Client: I have a 78-residue minibinder designed against a flavin reductase like domain-containing protein from Actinomycetes.

Target: MRTGTGSTDTGESTLRGMFKEVMASVATPVSIVTTMSDDNLPCGATVSAFASLSIDPVMVLVSLDRRSTTLEVIRETGRFGLHVLGADQAGLALSFATKNGIDKFHGTSWRIDRGIPRLSQASAWIAASVADMVDGGDHVIVLGRVDAAEPTGRKEPLVYFRRTFGTHSPHPGNS

Starting design: QKFNFKFSSPKLEKAWEAFEKEFENFEFSNFDKESMRELYSMIFGFMEDAQDILNEDERSELGDKFDMMFEQIKKMRQ

Predicted structure:
């Protein structure tokens, strides 16, 4: 007898697939989150789930995978940096999505800023202190109080849309 | 392009085989900036799909193989 046990599993798998397809149609900015362990080892990860949260006080949010080593270190340090990437930084985004530990920092220059690794390549910079963490299924939303922010001179953001890195183009004739 | 890489598990070997099929169909244009952006996009999407079934160490092993692939490609270009 092989009846009556697989229908909900099939439905859940279809929902996840449909949801991923929907989210691929949402153009998202790309950033890199960094922190420094107590052993002075830099950590970081590429993220696309971040947003402005508040202006009074100045706050940002970032969503990180519960399994992330970078999140685990942020829990301990209480601080993180956020690099909002420009259109020419797809390679950097890939590097921080595919490596572990110090290997992510090989091949790029970085320095300490407020105790946080800051990548030397030009990108928008936010330094933040953890204000709270909110569980969200297999992710955690980190609420950050912004300690410093430096906009970039880059005109064009790195955008991920329909599984392709690209950028933003202004709508022609927009009034 | 074929890469003779060894993996720590059959799961990773299957994942790499899926990537290689996609990579074989990838049009090369002398690896200029546009071609590299497309390659980065392909790898990023692949890793995004893999994160649901691979743990952090497994994803890092794939990451190491991508680094080796880039080095082999660079050597081919002189």
């Amino acid at each position: 007898m092989r009846t009556g046990t697989g229908s909900t599993d099939t439905g859940e798998s279809t929902l996840r697939g449909m949801f991923k397809e929907v989210m691929a149609s949402v153009a998202t900015p790309v950033s890199i989150v960094t922190t420094m362990s107590d052993d002075n080892l830099p950590c970081g990860a590429t993220v696309s789930a971040f947003a402005s949260l508040s202006i009074d006080p100045v706050m940002v949010l970032v969503s990180l995978d519960r399994r992330s080593t970078t999140l685990e270190v942020i829990r301990e340090t209480g601080r993180f940096g956020l690099h909002v990437l420009g259109a020419d930084q797809a390679g950097l985004a890939l590097s921080f999505a595919t490596k572990n530990g110090i290997d992510k920092f090989h091949g790029t220059s970085w320095r300490i800023d407020r105790g946080i690794p800051r990548l030397s390549q030009a990108s928008a910079w936010i330094a933040a202190s953890v204000a709270d963490m909110v569980d969200g299924g297999d992710h955690v939303i980190v609420l950050g109080r912004v300690d410093a922010a430096e906009p970039t001179g880059r005109k064009e953001p790195l955008v991920y849309f329909r599984r392709t890195f690209g950028t933003h183009s202004p709508h022609p004739g927009n009034s | 392009q074929k890469f003779n890489f060894k993996f720590s598990s059959p799961k990773l070997e299957k994942a790499w085989e899926a990537f290689e099929k996609e990579f074989e169909n990838f049009e090369f244009s002398n690896f200029d900036k546009e071609s590299m952006r497309e390659l980065y996009s392909m790898i990023f999407g692949f890793m995004e799909d893999a994160q649901d079934i691979l743990n952090e160490d497994e994803r890092s092993e794939l990451g190491d193989k991508f680094d080796m692939m880039f080095e082999q490609i660079k050597k081919m270009r002189q």

How does the design sit?

Consultant: Every structure and binding effect we discuss is inferred by computation, not measured. The binder's second helix supplies the main contact surface. Its Phe44 rests against target Thr46, Leu94, Ala97, Tyr160 and Phe165, while its Tyr40 covers target Ala90, Gly91, Leu94 and Phe165. Further along, binder Asp49 and Asp52 form salt bridges with target Arg163 and Lys20, respectively. The third helix reaches target Thr69, Leu94, Lys99 and Asn100.

Client: Taking that as the running best, is binding up, down or flat after S41A and F70R?

Consultant: Down, by prediction. Ala41 in the second helix touches target Thr164 and Phe165 but lacks serine's hydroxyl, so the hydrogen bond to the Phe165 backbone goes. Arg70 in the third helix still meets target Leu94, bringing a charge to a nonpolar contact. Either change could be responsible.

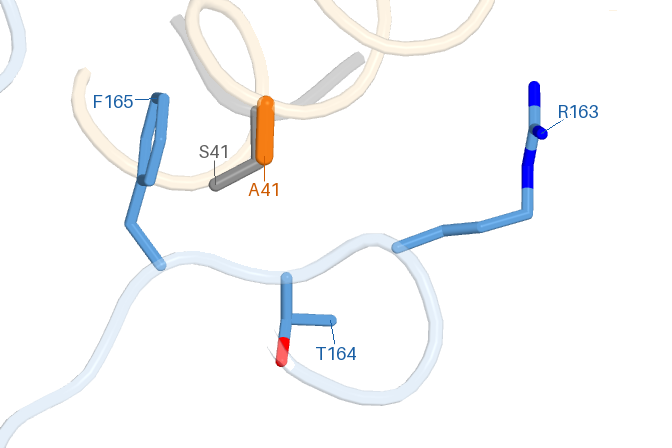
S41A near target Arg163, Thr164 and Phe165, with the old side chain gray, the new one orange and target residues blue. These views use one predicted model apiece and draw its polar contacts as dashes; some don't hold up in repeat predictions, and the text doesn't count them.

Client: Do E56K and G63N, both in the third helix, help or hurt?

Consultant: They hurt modelled binding. Binder Glu56 hydrogen-bonds to target Thr69, including its backbone; lysine, with the opposite charge, gives that up and only grazes target Asn100. Asn63 gains a hydrogen bond to the backbone of target Thr98, apparently without making up the difference.

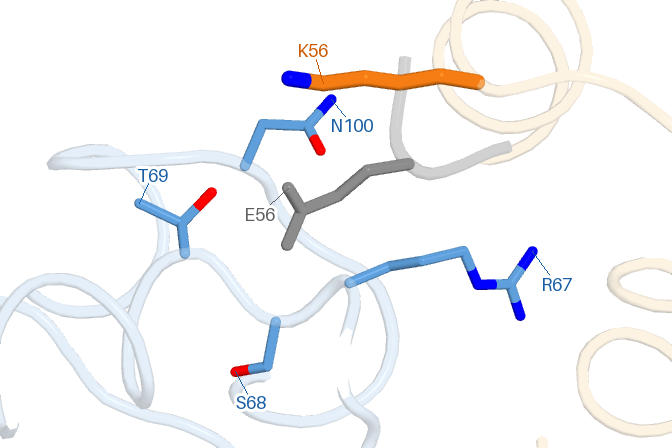
E56K with target Arg67, Ser68, Thr69 and Asn100.

Client: Do F46W and Q51L, in the second helix, confer improved recognition of the target?

Consultant: No, predicted recognition worsens. Phe46 brushes target Arg163, whereas tryptophan finds no lasting contact. Leu51 keeps the hydrogen bond to target Arg67, which uses the binder's backbone. These contacts don't explain the decline.

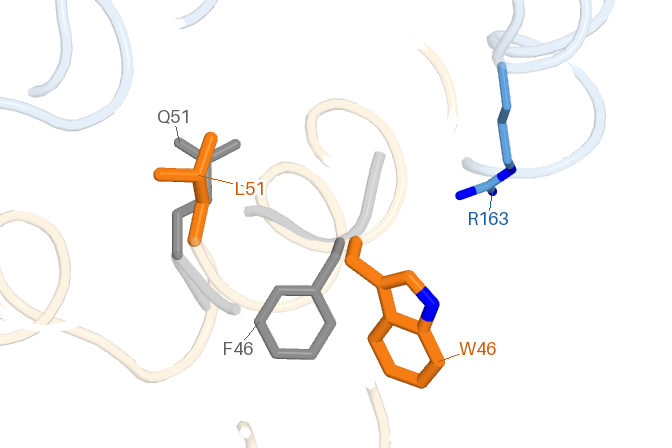
Q51L and F46W, shown with target Arg163.

Client: Up, down or flat: binding after R37M and Y40W?

Consultant: Down in the model. Both second-helix positions keep their partners, and Met37 adds target Ala90 to its contact with Phe165. The bulkier tryptophan may fit less well than tyrosine, but the contacts show no clear cause.

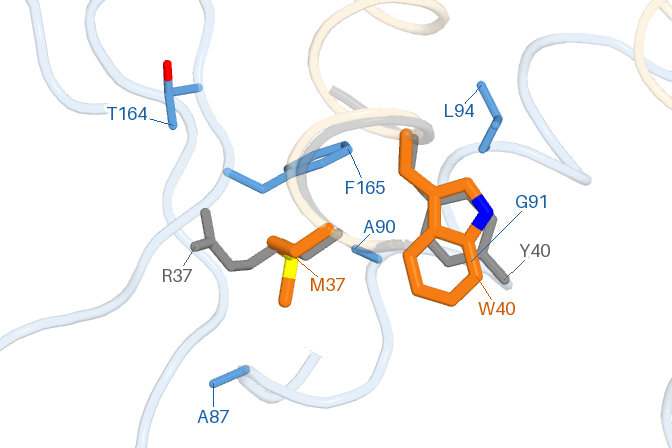
Y40W and R37M with target Ala90, Gly91, Leu94 and Phe165.

Client: Does S41F with F44M help or hurt?

Consultant: It hurts predicted binding severely, and the candidate has no reliable placement on the target. A small hydrogen-bonding serine becomes a bulky ring, while the ring against target Tyr160 and Phe165 becomes a flexible chain. Either could plausibly upset the seating of the second helix.

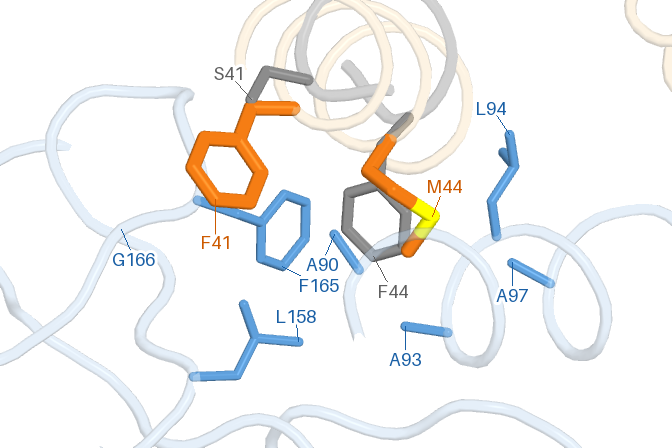
F44M and S41F with target Ala90, Leu94, Ala97 and Phe165.

Client: Is recognition improved by E56F and G63L?

Consultant: No, it is predicted to be far worse, and the binding arrangement becomes uncertain. Phenylalanine cannot reproduce Glu56's hydrogen bonds to target Thr69, and leucine may be too large where Gly63 skims target Thr98. Both explanations are tentative.

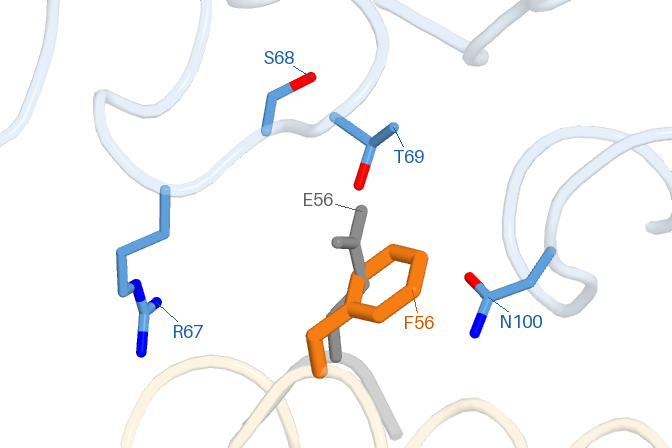
E56F laid onto the earlier design's pose, with target Arg67, Ser68, Thr69 and Asn100.

Client: Does binding go up, go down or stay flat with G45Y and E56S?

Consultant: Computed binding goes down. Gly45 in the second helix hydrogen-bonds to target Arg163 through its backbone. Tyrosine both bonds to and leans on that arginine, but binder Asp49 loses its salt bridge there, suggesting competition. The short Ser56 also lets go of target Thr69.

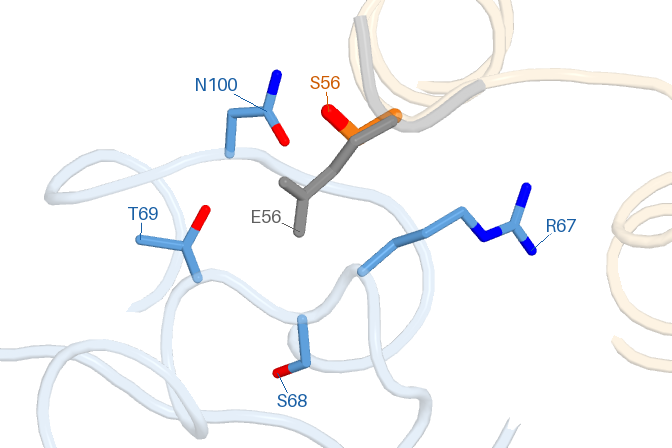
E56S with target Arg67, Ser68, Thr69 and Asn100.

Client: Would S41F and D67L help or hurt?

Consultant: They hurt badly in the prediction, which gives no trustworthy pose. Leucine in the third helix cannot keep Asp67's salt bridge to target Lys99. Since S41F again accompanies an uncertain placement, I suspect crowding near target Thr164 and Phe165, though it never appears alone.

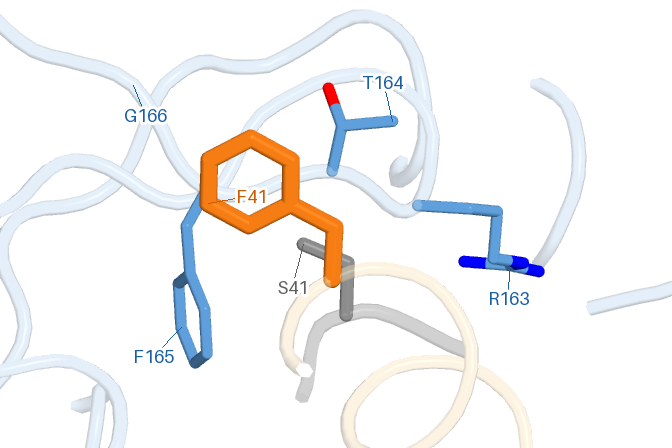
S41F with target Arg163, Thr164, Phe165 and Gly166.

Client: Do F7A and D67S confer improved recognition?

Consultant: Yes, predicted recognition improves. Binder position 7, in a loop, has no stable target contact before or after, and Ser67 trades the salt bridge with target Lys99 for a faint touch. Elsewhere, binder Asp49 gains packing against target Arg163 and a backbone hydrogen bond to Lys20, and binder Asp52 gains a salt bridge to target Arg16. Some contacts fade, including binder Met47 against target Thr98. The binder may settle differently, though neither change can take the credit alone. Both carry forward in the running best.

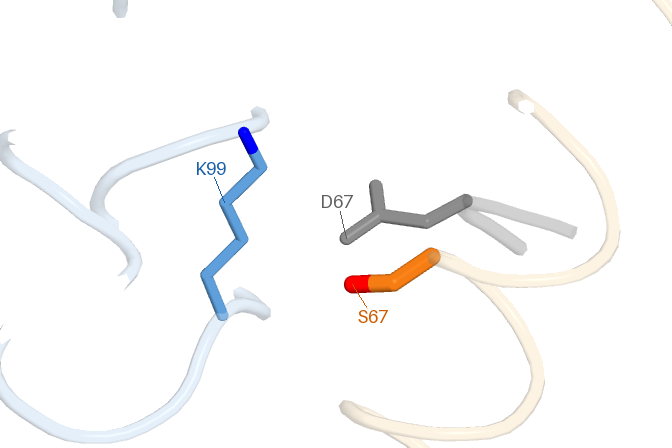
D67S with target Lys99.

Client: From there, is binding up, down or flat after G45D and Q51S?

Consultant: Down, as modelled. Asp45 forms a salt bridge with target Arg163 in place of glycine's backbone hydrogen bond to target Tyr160, while Ser51 keeps the backbone bond to target Arg67. Binder Asp49 gains a bridge to target Lys20 but stops packing against Arg163, and binder Asp52 loses target Arg16. The added acid may disturb the existing charge network.

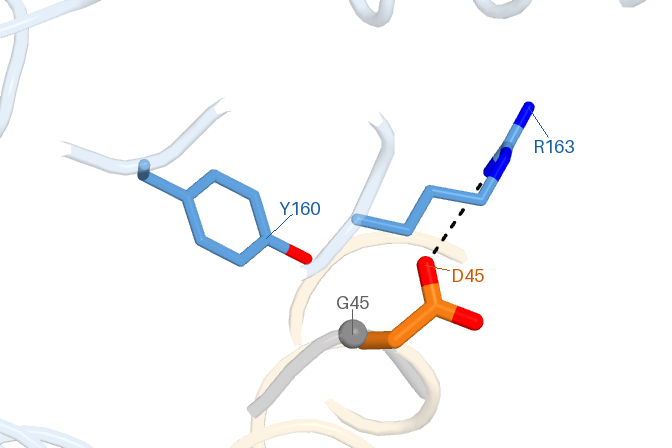
G45D with target Tyr160 and Arg163.

Client: Do L54D and G63S help or hurt?

Consultant: They hurt expected binding greatly. Leu54, in the loop before the third helix, hydrogen-bonds through its backbone to target Arg67; aspartate there loses touch. Ser63 gains a bond to the backbone of target Thr98, but binder Asp49 loses contacts with target Lys20 and Arg163. Replacing a nonpolar side chain with a charge may reshape the loop.

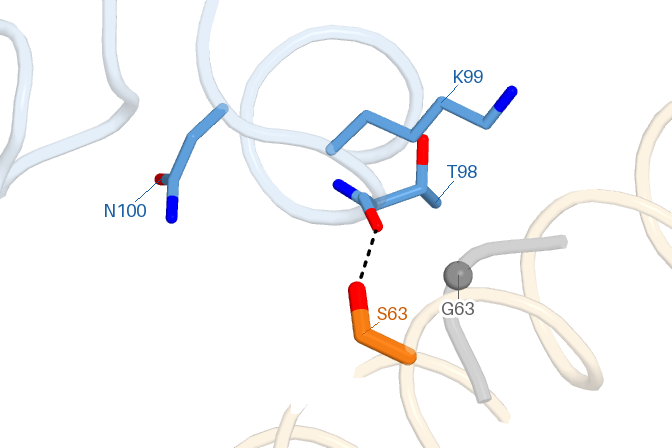
G63S with target Thr98, Lys99 and Asn100.

Client: Does Q51S with M76L improve recognition of the target?

Consultant: Yes, computed recognition improves. Ser51 retains the backbone bond to target Arg67, and position 76 in the third helix makes no sustained contact as methionine or leucine. Binder Ser60 gains a hydrogen bond to target Asn100, while binder Gly45 loses its bond to target Tyr160. That exchange offers little explanation, and Q51S also appears in a worse candidate, so the credit stays open. Both changes join the running best.

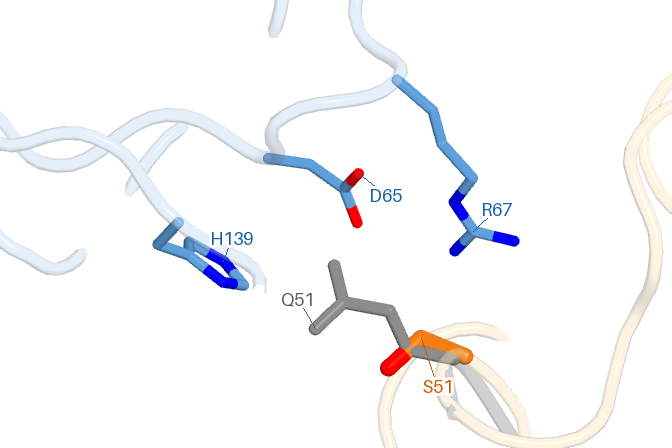
Q51S with target Asp65, Arg67 and His139.

Client: Up, down or flat after K6E and F66L?

Consultant: Predicted binding is sharply down. Loop position 6 has no regular target contact either way. Neither does Phe66 in the third helix, and leucine there merely grazes target Thr98. Binder Asp49 loses contacts with target Lys20 and Arg163, so the effect may be indirect, perhaps through the binder's own packing.

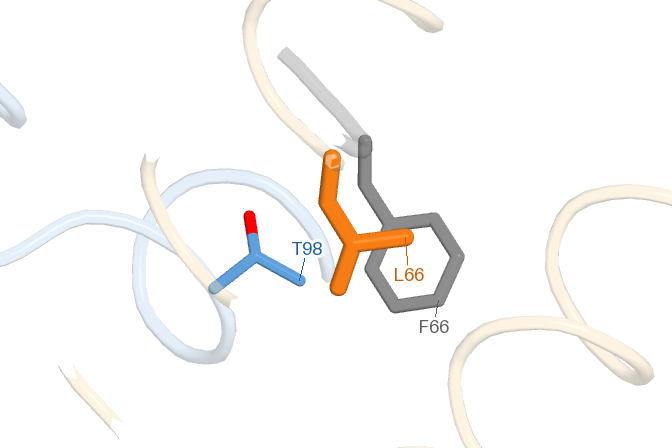
F66L with target Thr98.

Client: Do F44M and F70M help or hurt?

Consultant: They hurt a great deal in the model. Met44 keeps most of phenylalanine's partners but loses target Thr46, while Met70 still touches target Leu94. Methionine is nonpolar too, but it probably cannot match the broad, rigid surface of a ring at one or both sites.

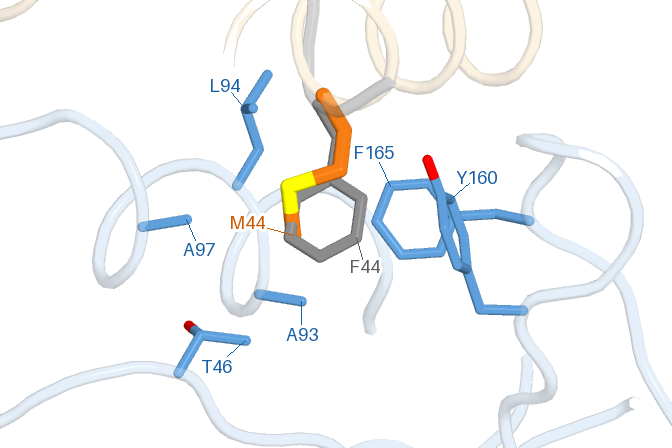
F44M with target Thr46, Leu94, Ala97, Tyr160 and Phe165.

Client: Do K11D and S51Y give better recognition?

Consultant: No, modelled recognition is much worse. Lys11 in the first helix just reaches target Ser13, and aspartate does not. Tyr51 lies against target Asp65, but the backbone bond to target Arg67 disappears. A large side chain may pull its own backbone out of position.

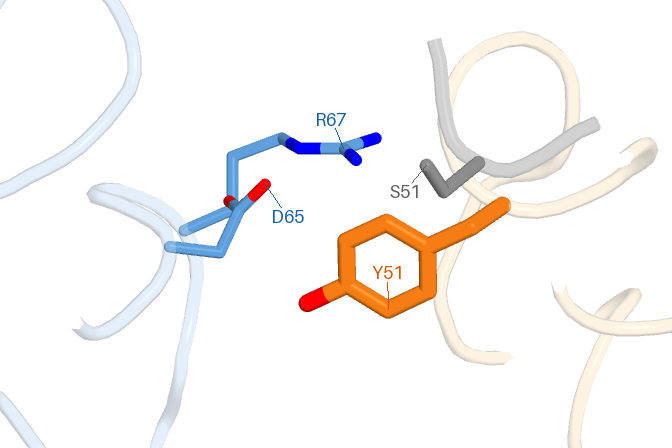
S51Y with target Asp65 and Arg67.

Client: Is binding up, down or flat with F44Y and D49F?

Consultant: Far down, according to the prediction. Tyr44 keeps the same neighbours, though its hydroxyl could be costly in a largely nonpolar site. Phe49 gives up all of aspartate's contacts, including the salt bridge to target Arg163 and the backbone bond to target Lys20. That is the more visible loss, but the effects can't be separated.

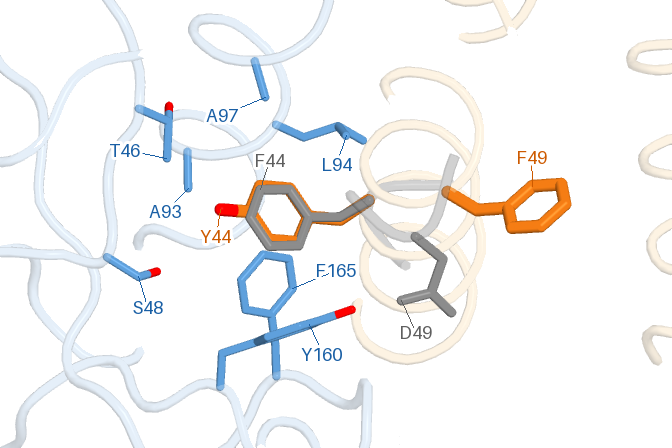
F44Y and D49F with target Thr46, Leu94, Ala97, Tyr160 and Phe165.

Client: Does I43M with E56Y help or hurt?

Consultant: It hurts computed binding. Met43 in the second helix meets target Leu94 as isoleucine does, and Tyr56 rests against target Arg67 as glutamate does in the running best. Binder Ser60 and Asp64 lose hydrogen bonds to target Asn100, which suggests a shift of the third helix.

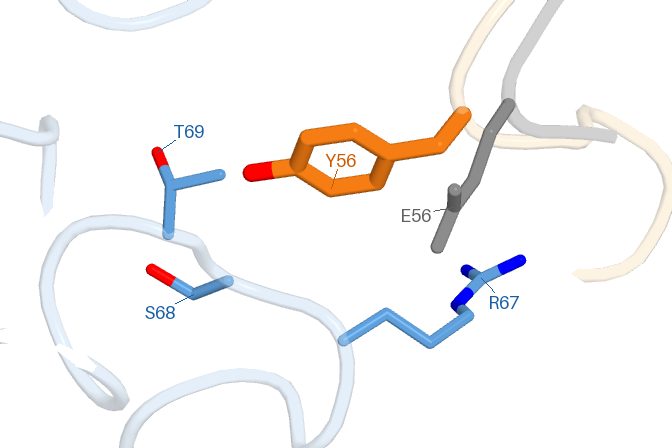
E56Y with target Arg67, Ser68 and Thr69.

Client: Do F44M and S51Q confer improved recognition?

Consultant: No, predicted recognition worsens steeply. Met44 again misses target Thr46, and the restored Gln51 holds no contact. The backbone bonds from binder positions 51 and 54 to target Arg67 both vanish. Glutamine supports its bond in the starting design, so I suspect the missing ring contributes.

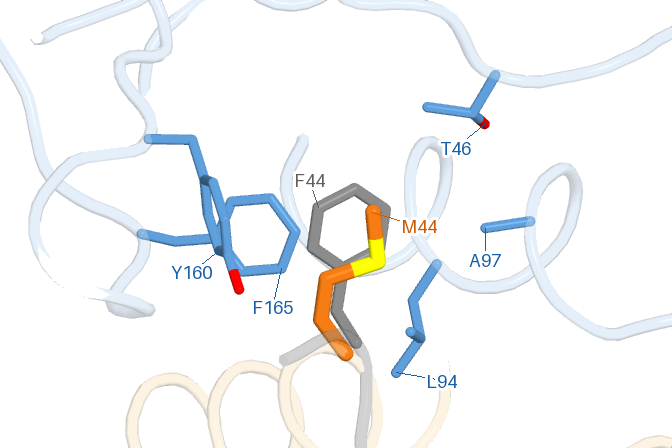
F44M with target Thr46, Leu94, Ala97, Tyr160 and Phe165.

Client: Which design comes out best overall?

Consultant: The one carrying F7A, Q51S, D67S and M76L. It is predicted to be far better than the start, with a confidently modelled interface.

Final design: QKFNFKASSPKLEKAWEAFEKEFENFEFSNFDKESMRELYSMIFGFMEDASDILNEDERSELGDKFSMMFEQIKKLRQ

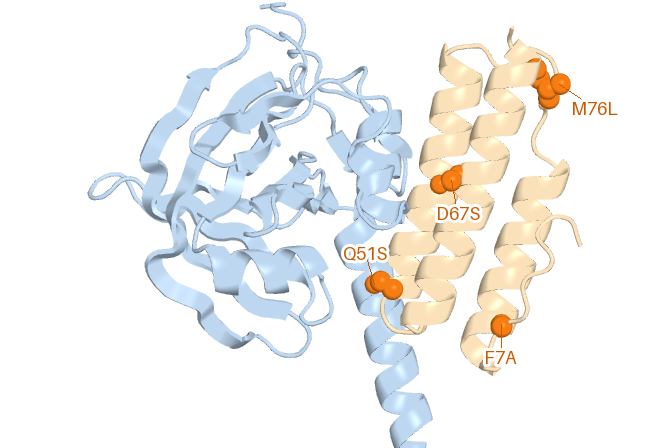
The whole final complex, with the target pale blue, the binder pale orange and the side chains that differ from the start as orange spheres.

Client: So what does this target want from a binder?

Consultant: The predictions favor a nonpolar face over target Leu94 and Phe165, built around binder Phe44 and Tyr40, with Ile43 and Phe70 alongside. Next to it, they favor a small hydrogen-bonding serine at binder position 41.

Around that patch, they favor acids at binder positions 49 and 52, facing target Arg163, Lys20 and Arg16. The backbones of binder Ser51 and Leu54 hold target Arg67, with binder Glu56 against it, and the binder's polar Arg59, Ser60 and Asp64 hydrogen-bond to target Asn100. The salt bridge to target Lys99 appears dispensable.

Because the changes come in pairs, the recurring patterns are the firmest warnings. The predictions favor keeping the binder's Phe44, Ser41 and Glu56, leaving Gly45 and Gly63 without side chains, and avoiding leucine or tyrosine at position 51. On thinner evidence, they also favor leaving Asp49, Leu54 and Phe66 alone, and they caution against gaining a new contact at the expense of those already around it.